Target, a lactococcin 972 family bacteriocin from Streptomyces: MQIKRSIKLSIAAGALVAGMATPALATTIGVGGGTWDYGVSSSTVRSNYFHQTRCHGSSVEGQYYDSSGNVAANDWARASANAASFGNQAWWRNTC

Starting binder, a 93-residue minibinder: EDILTVPLKDLTLEIVLKPLKKDDLKNASGAVLFFPVNVPKSPELQKLAEKRIREAFKEKYEKEGFKFLKADFEYQDTKSGSNLYFSIPVEPQ

Folding the sequences together gives this model.
Amino acid sequence: MQIKRSIKLSIAAGALVAGMATPALATTIGVGGGTWDYGVSSSTVRSNYFHQTRCHGSSVEGQYYDSSGNVAANDWARASANAASFGNQAWWRNTC
Amino acid sequence: EDILTVPLKDLTLEIVLKPLKKDDLKNASGAVLFFPVNVPKSPELQKLAEKRIREAFKEKYEKEGFKFLKADFEYQDTKSGSNLYFSIPVEPQ
């Protein structure tokens, strides 16, 4: 006999409770000729993108949208927002 | 909102999808989408969930014209179970 159960998506936002470890998804990789450092935690979603030679940018969607705007070569584009309970996103671009 | 269903053995995960913003798609070179999901604290179910989530998201986003990249998974233990966090990198075409 097969029993089907649906499990709705549920996130306890990582609390600032003392002694409680909060997981983080954090990654740094090379993409588009630059370096992309992005991540999400219980409190924050972020996107940082560096490109040595191109105009570039980064952005996030969390509880609200944030964008670095256009950033000149050889500088970090940085964006961050309060993390949402679902639907967090991080973005990079190497064009303007 | 869209809901992606991911069948496991006796369970079905329902993952709520937030639509991608059109302006981000026009200007972006790439993105990662973050999804939290609660999976029972069972190594067998967690391994199955990773496999099935990867398969379902690959199928969905490739049909929508995105290049699917490898999903990354991270777990947080809680008093009531285990939260699975995963990220899906995508590139618009």
């Amino acid at each position: 006999m097969q029993i089907k159960r649906s499990i709705k998506l549920s996130i306890a936002a990582g609390a600032l409770v003392a002694g409680m470890a909060t997981p983080a998804l954090a990654t740094t990789i090379g993409v588009g000729g630059g370096t992309w450092d992005y991540g999400v935690s219980s409190s924050t979603v972020r996107s940082n993108y560096f490109h040595q030679t191109r105009c570039h940018g980064s952005s996030v969607e969390g509880q609200y949208y944030d964008s670095s705007g256009n950033v000149a070569a050889n500088d970090w584009a940085r964006a961050s927002a309060n993390a949402a309970s679902f639907g967090n996103q991080a973005w990079w671009r190497n064009t303007c | 909102e869209d809901i992606l269903t991911v069948p496991l053995k006796d369970l079905t995960l329902e993952i709520v999808l937030k639509p991608l913003k059109k302006d981000d798609l026009k200007n972006a070179s790439g993105a990662v989408l973050f999804f939290p999901v609660n999976v029972p604290k069972s190594p067998e179910l967690q391994k199955l969930a990773e496999k099935r989530i990867r398969e379902a998201f690959k199928e969905k986003y490739e049909k929508e014209g995105f290049k699917f990249l490898k999903a990354d998974f991270e777990y947080q233990d809680t008093k009531s179970g285990s939260n699975l966090y995963f990220s899906i990198p995508v590139e618009p075409q």

At the site, the binder's third strand runs alongside target residues Asn88 to Trp92, pairing backbone to backbone, with side chains reaching the target's Trp36 and Tyr38. The binder's second strand meets target Ile7, Lys8 and Phe86, while its fourth and fifth meet target Pro23 and Leu25.

All structures here are computer models, and every binding outcome is a prediction drawn from them, not a measurement. Each trial alters the binder and is compared with the working design, the best so far.

## Trial 1: position 32

What does alanine in place of Val32 do? It is predicted to impair binding, so the starting binder remains the working design. Valine, in the third strand, rests against target Trp36, Tyr38 and Ala90 and forms a backbone hydrogen bond with the last. Alanine may fill this spot less well in this design, but the variant cannot be placed reliably enough to tell.

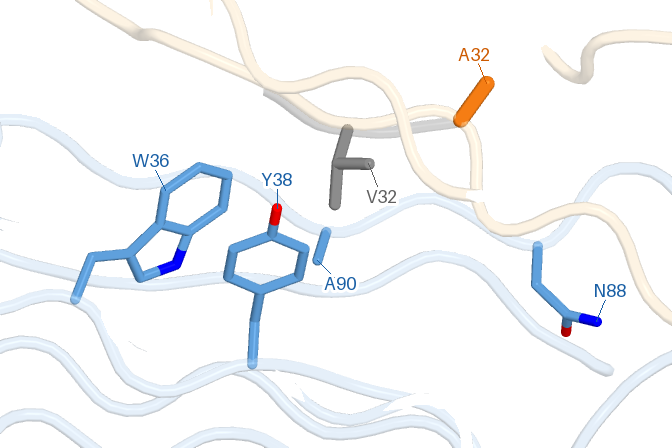
Alanine in place of Val32 near target Trp36, Tyr38 and Ala90, with the old side chain gray, the new one orange and target residues blue. Dashes in these pictures mark polar contacts in a single prediction; only those that persist from model to model count as bonds in the text.

## Trial 2: position 29

How does valine in place of Ser29 fare? This change is predicted to impair binding and is dropped. The third-strand serine touches target Trp92 and Arg93 and hydrogen-bonds to Trp92 and Asn94. Losing its hydroxyl could matter, though the variant's position on the target is too uncertain to confirm that.

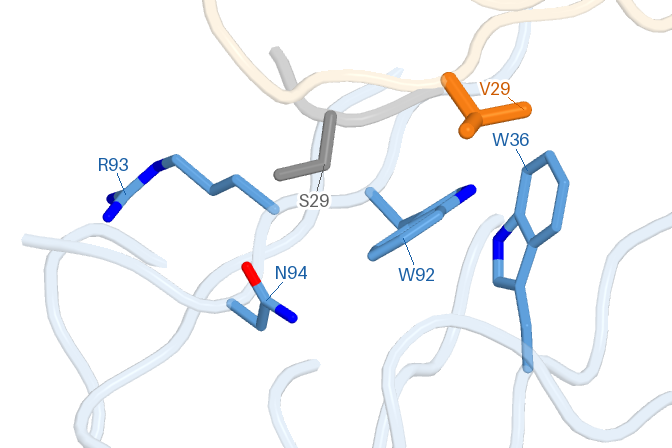
Valine in place of Ser29, overlaid on the earlier pose near target Trp92, Arg93 and Asn94.

## Trial 3: position 11

What about valine in place of Leu11? Binding is predicted to be impaired, so leucine stays. It extends from the second strand to target Ile7, a hydrophobic pairing that the shorter valine might make less well. No dependable pose emerges to check this.

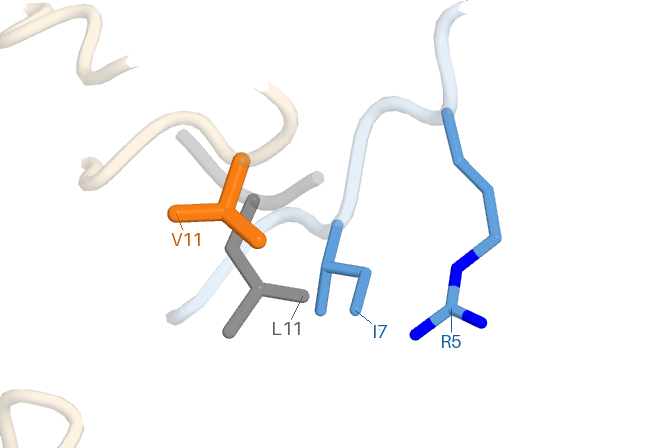
Valine in place of Leu11 near target Arg5 and Ile7.

## Trial 4: position 28

What follows from glycine in place of Ala28? It is predicted to improve binding and joins the working design. Alanine, in the loop before the third strand, leans on target Trp91, whereas glycine makes a backbone hydrogen bond with target Asn94. Glycine's flexibility plausibly allows this pairing. Binder Asp72 also gains a hydrogen bond to target Thr27, while Ser29 gives up its hold on target Trp92 and the Asn94 backbone.

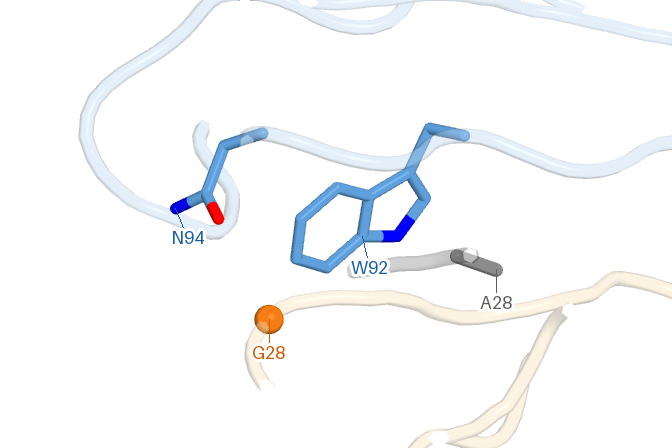
Glycine in place of Ala28 near target Trp92 and Asn94.

## Trial 5: position 32

How does alanine in place of Val32 fare alongside Gly28? Again it is predicted to impair binding, and valine stays. Alanine still touches target Trp36 and Tyr38 and keeps the backbone bond with target Ala90, but no longer packs against that residue. Binder Tyr85 also leaves target Leu25. Looser packing may be the cost in this setting.

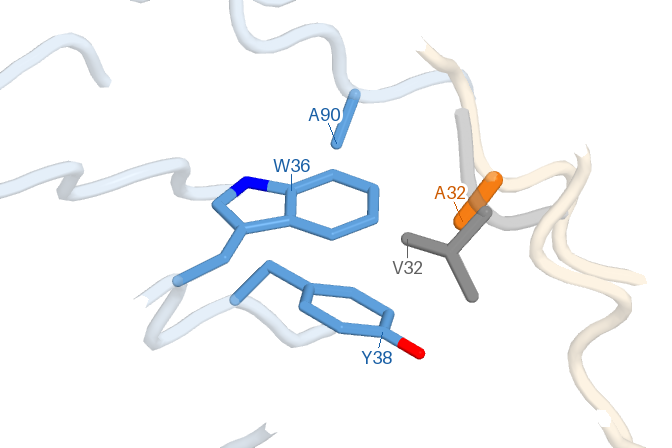
Alanine in place of Val32 beside target Trp36, Tyr38 and Ala90.

## Trial 6: position 30

What happens with threonine in place of Gly30? It is predicted to impair binding severely and is discarded. Threonine touches target Trp36, but glycine's backbone bond with target Trp92 disappears. So do the bond from binder Gly28 to target Asn94 and the packing of binder Ser29 and Ala31 against target Arg93 and Trp91. A branched side chain seems to prise this end of the third strand away.

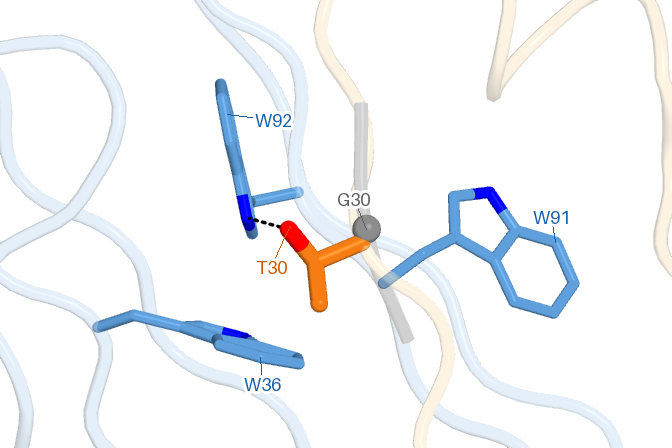
Threonine in place of Gly30 among target Trp36, Trp91 and Trp92.

## Trial 7: position 26

And proline in place of Lys26? This is predicted to improve binding greatly, and it is carried forward. Neither residue holds a lasting contact with the target, and binder Lys18 loses its touch on target Gly87, so the contacts do not explain the gain. Proline restricts the backbone and may steady the loop leading into the third strand.

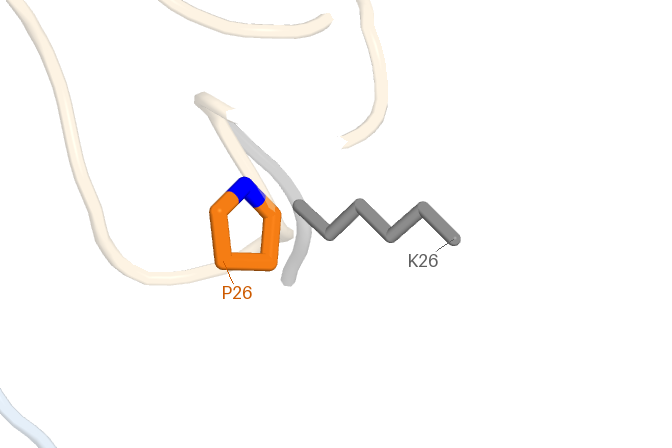
Proline in place of Lys26, with no target residue near enough to draw.

## Trial 8: positions 29 and 47

What comes of glycine in place of Ser29 with glutamate in place of Lys47? Together they are predicted to impair binding sharply, and neither is kept. Serine rests on target Arg93, while glycine only grazes it and Trp92. Position 47, in the helix, has no regular target contact either way. The binder shifts, with new contacts to target Gly87, Gln89 and Trp91. This trial cannot divide the blame.

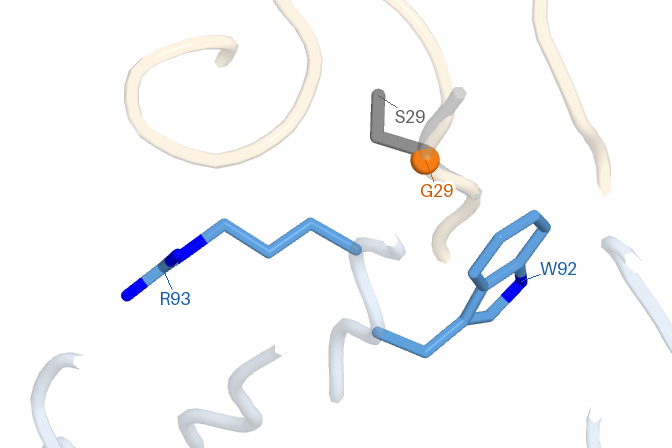
Glycine in place of Ser29 near target Trp92 and Arg93.

## Trial 9: position 76

What does glutamate in place of Gln76 bring? Predicted binding is about the same, so glutamine stays. This fourth-strand residue keeps its contact with target Pro23 and trades target Thr22 for Met20. The similarly sized side chains appear to suit this loop about equally.

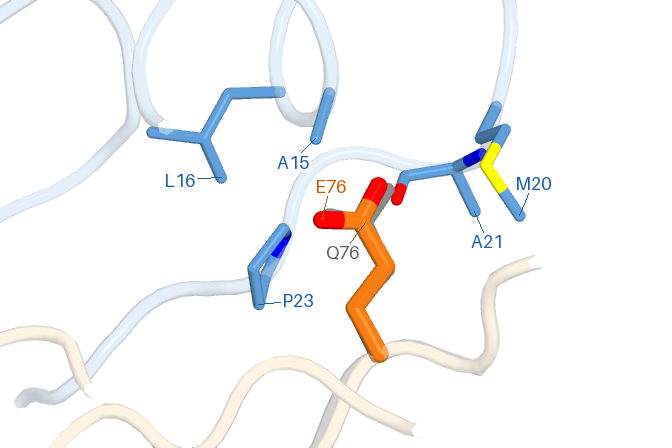
Glutamate in place of Gln76 near target Met20, Ala21 and Pro23.

## Trial 10: positions 32 and 89

How do alanine in place of Val32 and alanine in place of Pro89 do together? The pair is predicted to improve binding, and both enter the working design. Ala32 retains contact with target Trp36 and Tyr38 and the backbone bond with Ala90. In the fifth strand, Pro89 lies against target Ile29, whereas Ala89 just brushes target Trp36 and Tyr38. Binder Phe34 now reaches target Ala90, and binder Lys70 reaches target Thr27 and Ile29.

The smaller residues may let the surfaces settle differently. Ala32 alone fares worse in earlier designs, so its effect probably depends on its surroundings, but Ala89 is never tested alone and neither change can claim the credit.

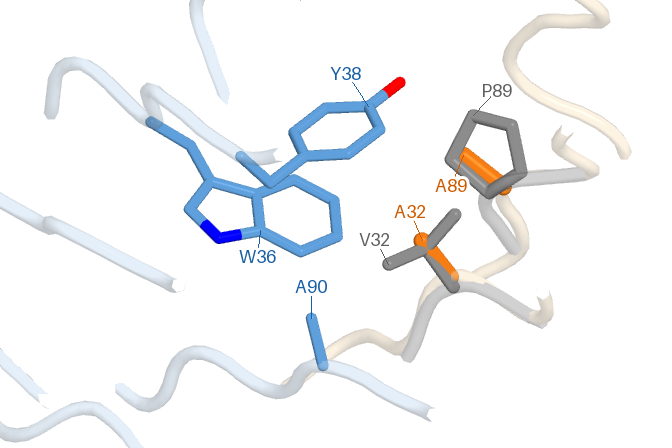
Alanine in place of both Val32 and Pro89, with target Trp36, Tyr38 and Ala90.

## Trial 11: position 24

What is the effect of glutamate in place of Asp24? Binding is predicted to hold level, and aspartate remains. The charge is the same, and by now neither loop residue has a persistent target contact. Binder Tyr85 picks up target Thr22 without evident benefit.

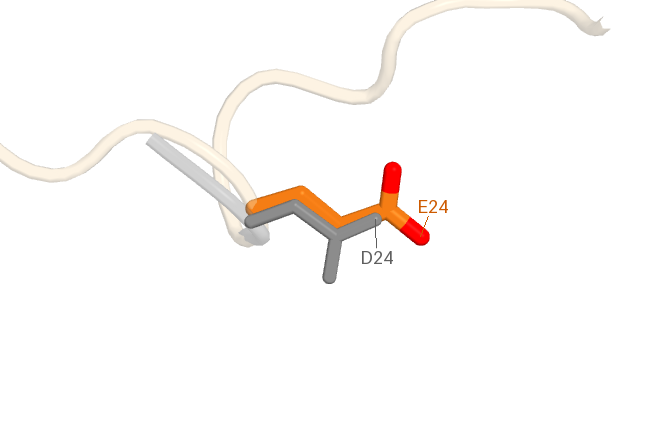
Glutamate in place of Asp24, with no target residue close enough to show.

## Trial 12: position 76

How does glutamate in place of Gln76 fare in the current design? It again leaves predicted binding essentially unchanged and is not adopted. Glutamine here hydrogen-bonds to the backbone of target Ala21. Glutamate loses that bond and the pose moves, but contact with target Pro23 persists, suggesting the bond is dispensable.

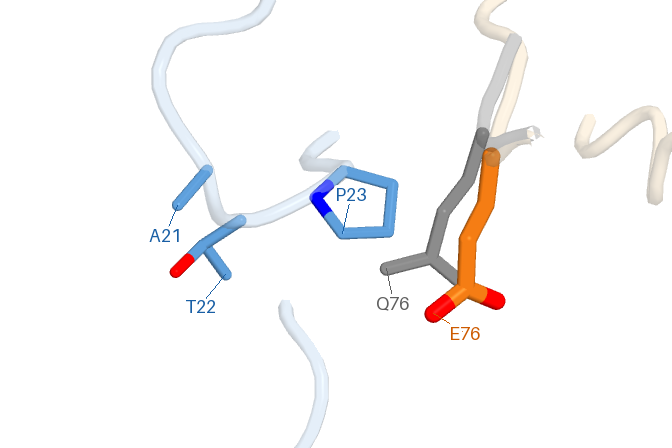
Glutamate in place of Gln76 beside target Ala21, Thr22 and Pro23.

## Trial 13: positions 17 and 29

What about phenylalanine in place of Leu17 with glycine in place of Ser29? The combination is predicted to impair binding and is set aside. Leu17, in the second strand, has no stable target contact, and phenylalanine merely skims target Phe86. Gly29 again weakens the contact with target Arg93. The binder shifts, and its Asn27 gains a hydrogen bond with target Thr95. Gly29 is a suspect, being shared with trial 8, but is not isolated.

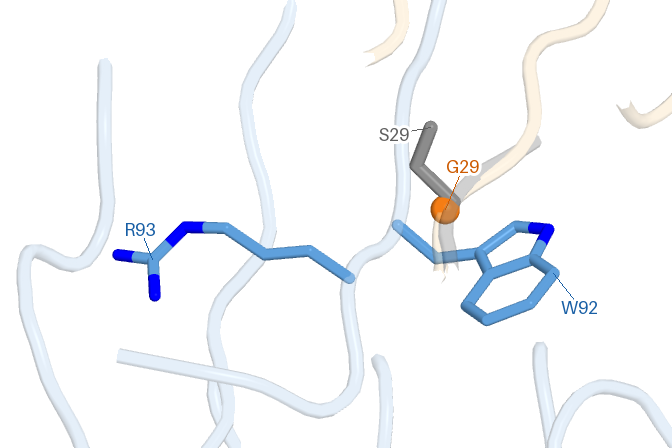
Glycine in place of Ser29 beside target Trp92 and Arg93.

## Trial 14: positions 30 and 32

What results from valine in place of Gly30 and phenylalanine in place of Ala32? They are predicted to impair binding heavily, and both are dropped. The backbone bonds with target Trp92 and Ala90 vanish, as does binder Gly28's with target Asn94. In a shifted pose, Val30 meets target Trp91, and Phe32 leaves target Trp36 and Tyr38 for Gln89. New salt bridges to target Lys4 and Glu61 do not compensate. Added bulk at either position or both probably disrupts the strand pairing.

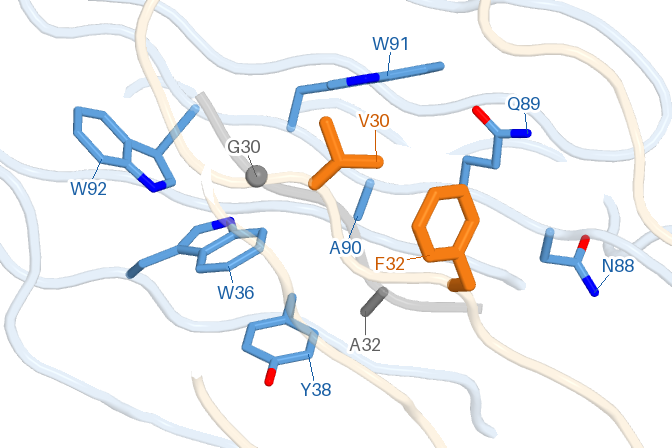
Valine in place of Gly30 and phenylalanine in place of Ala32, with target Trp36, Tyr38 and Asn88 to Trp92.

## Trial 15: position 33

What does serine in place of Leu33 do? It makes little predicted difference to binding, so leucine stays. In the third strand, packing against target Gln89 gives way to a hydrogen bond with it. Binder Lys18 gains target Gly87, while Phe34 loses target Val45 and Ala90. These exchanges may roughly cancel.

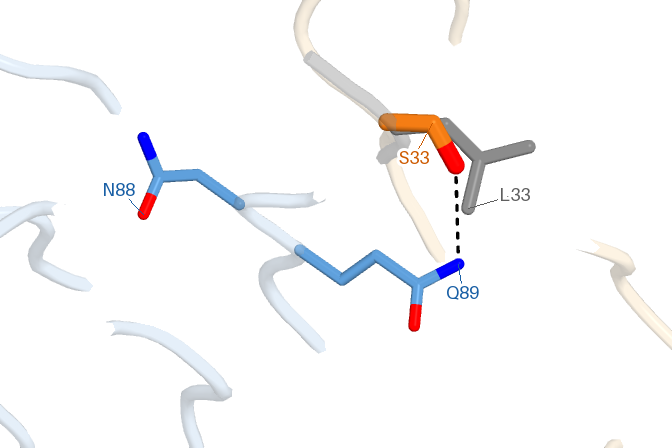
Serine in place of Leu33 near target Asn88 and Gln89.

## Trial 16: position 47

How does glutamate in place of Lys47 do alone? Binding is predicted to stay much as it is, and lysine is retained. Neither helix residue engages the target steadily. Binder Tyr85 gains target Val40 and Asn88, while Phe34 loses target Tyr38, Val45 and Ala90. This points toward Gly29 as the trouble in trial 8, though the working design has since changed.

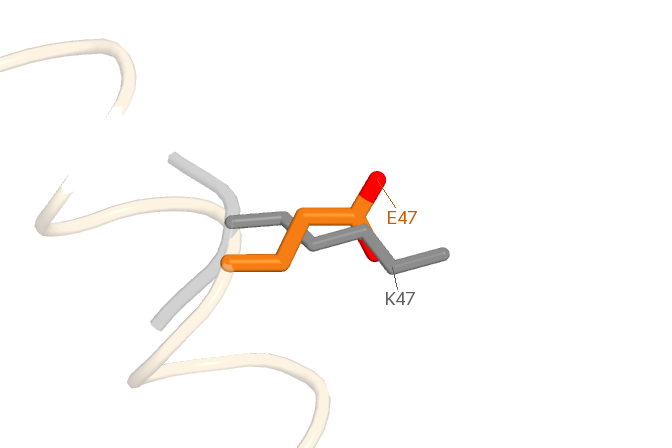
Glutamate in place of Lys47, with no target residue within drawing range.

## Trial 17: position 75

And arginine in place of Tyr75? No clear change in binding is predicted, so tyrosine remains. From the fourth strand it scarcely reaches target Pro23, and arginine makes no lasting contact, so there is apparently little to lose.

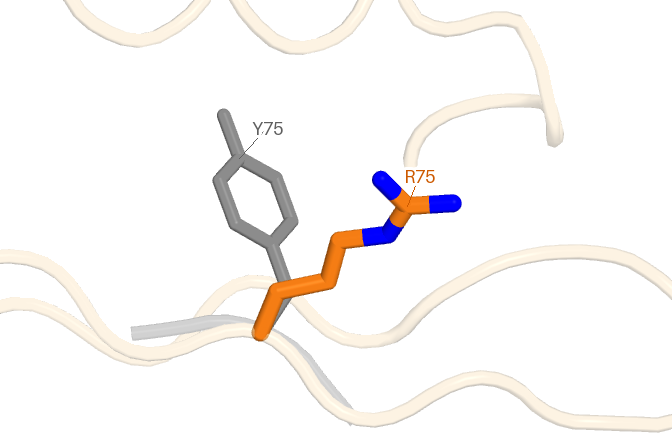
Arginine in place of Tyr75, with no target residue near enough to appear.

## Trial 18: position 38

What comes of phenylalanine in place of Asn38? Predicted binding hardly moves, and the change is not kept. Asparagine, in the third strand, sits against target Ile11, while phenylalanine only brushes target Leu9 and Ile11. The ring seems to find no snug fit despite these hydrophobic neighbours.

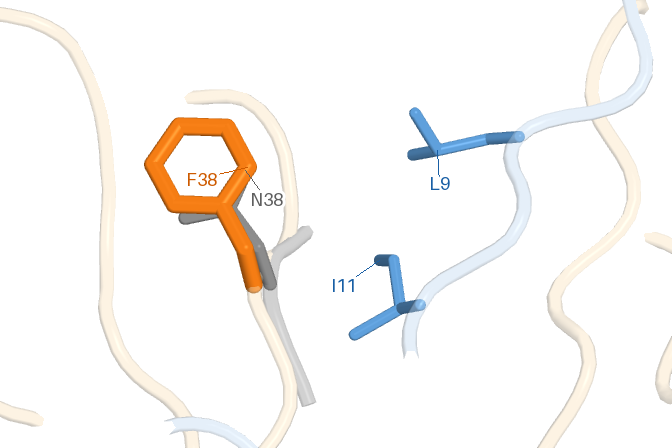
Phenylalanine in place of Asn38 near target Leu9 and Ile11.

## What the target wants

The best design comes from trial 10 and carries Pro26, Gly28, Ala32 and Ala89. It is predicted to bind far better than the starting binder, with a confidently modelled interface.

Final binder: EDILTVPLKDLTLEIVLKPLKKDDLPNGSGAALFFPVNVPKSPELQKLAEKRIREAFKEKYEKEGFKFLKADFEYQDTKSGSNLYFSIAVEPQ

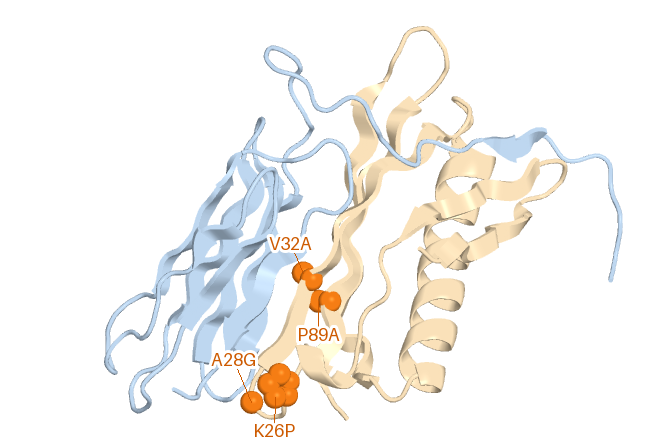
The final complex, with the target pale blue, the binder pale orange and side chains that differ from the start as orange spheres.

The predictions favor close backbone pairing, with binder Gly28, Gly30, Ala32 and Phe34 bonded to target Asn94, Trp92, Ala90 and Asn88 respectively. They favor glycine at 28 and 30, serine at 29, and proline at 26 in the preceding loop. Position 32 suits a small hydrophobic residue against target Trp36 and Tyr38, with alanine preferred only in the design that also carries Ala89. Phe34 spreads an aromatic ring across target Tyr38 to Val40 and Val45, though no alternative is tested.

On the flanks, the models favor leucine over valine at binder position 11, against target Ile7. Binder Lys70 and Asp72 meet target Thr27, and Glu74 and Tyr85 cover target Pro23 and Leu25, all without substitutes being tried. Binder positions 24, 33, 38, 47, 75 and 76 tolerate the replacements tested.

The predictions argue against branched side chains at 30, replacing Ser29 with valine or probably glycine, and adding bulk at 30 and 32 together. New contacts elsewhere do not make up for lost backbone pairing along this strand.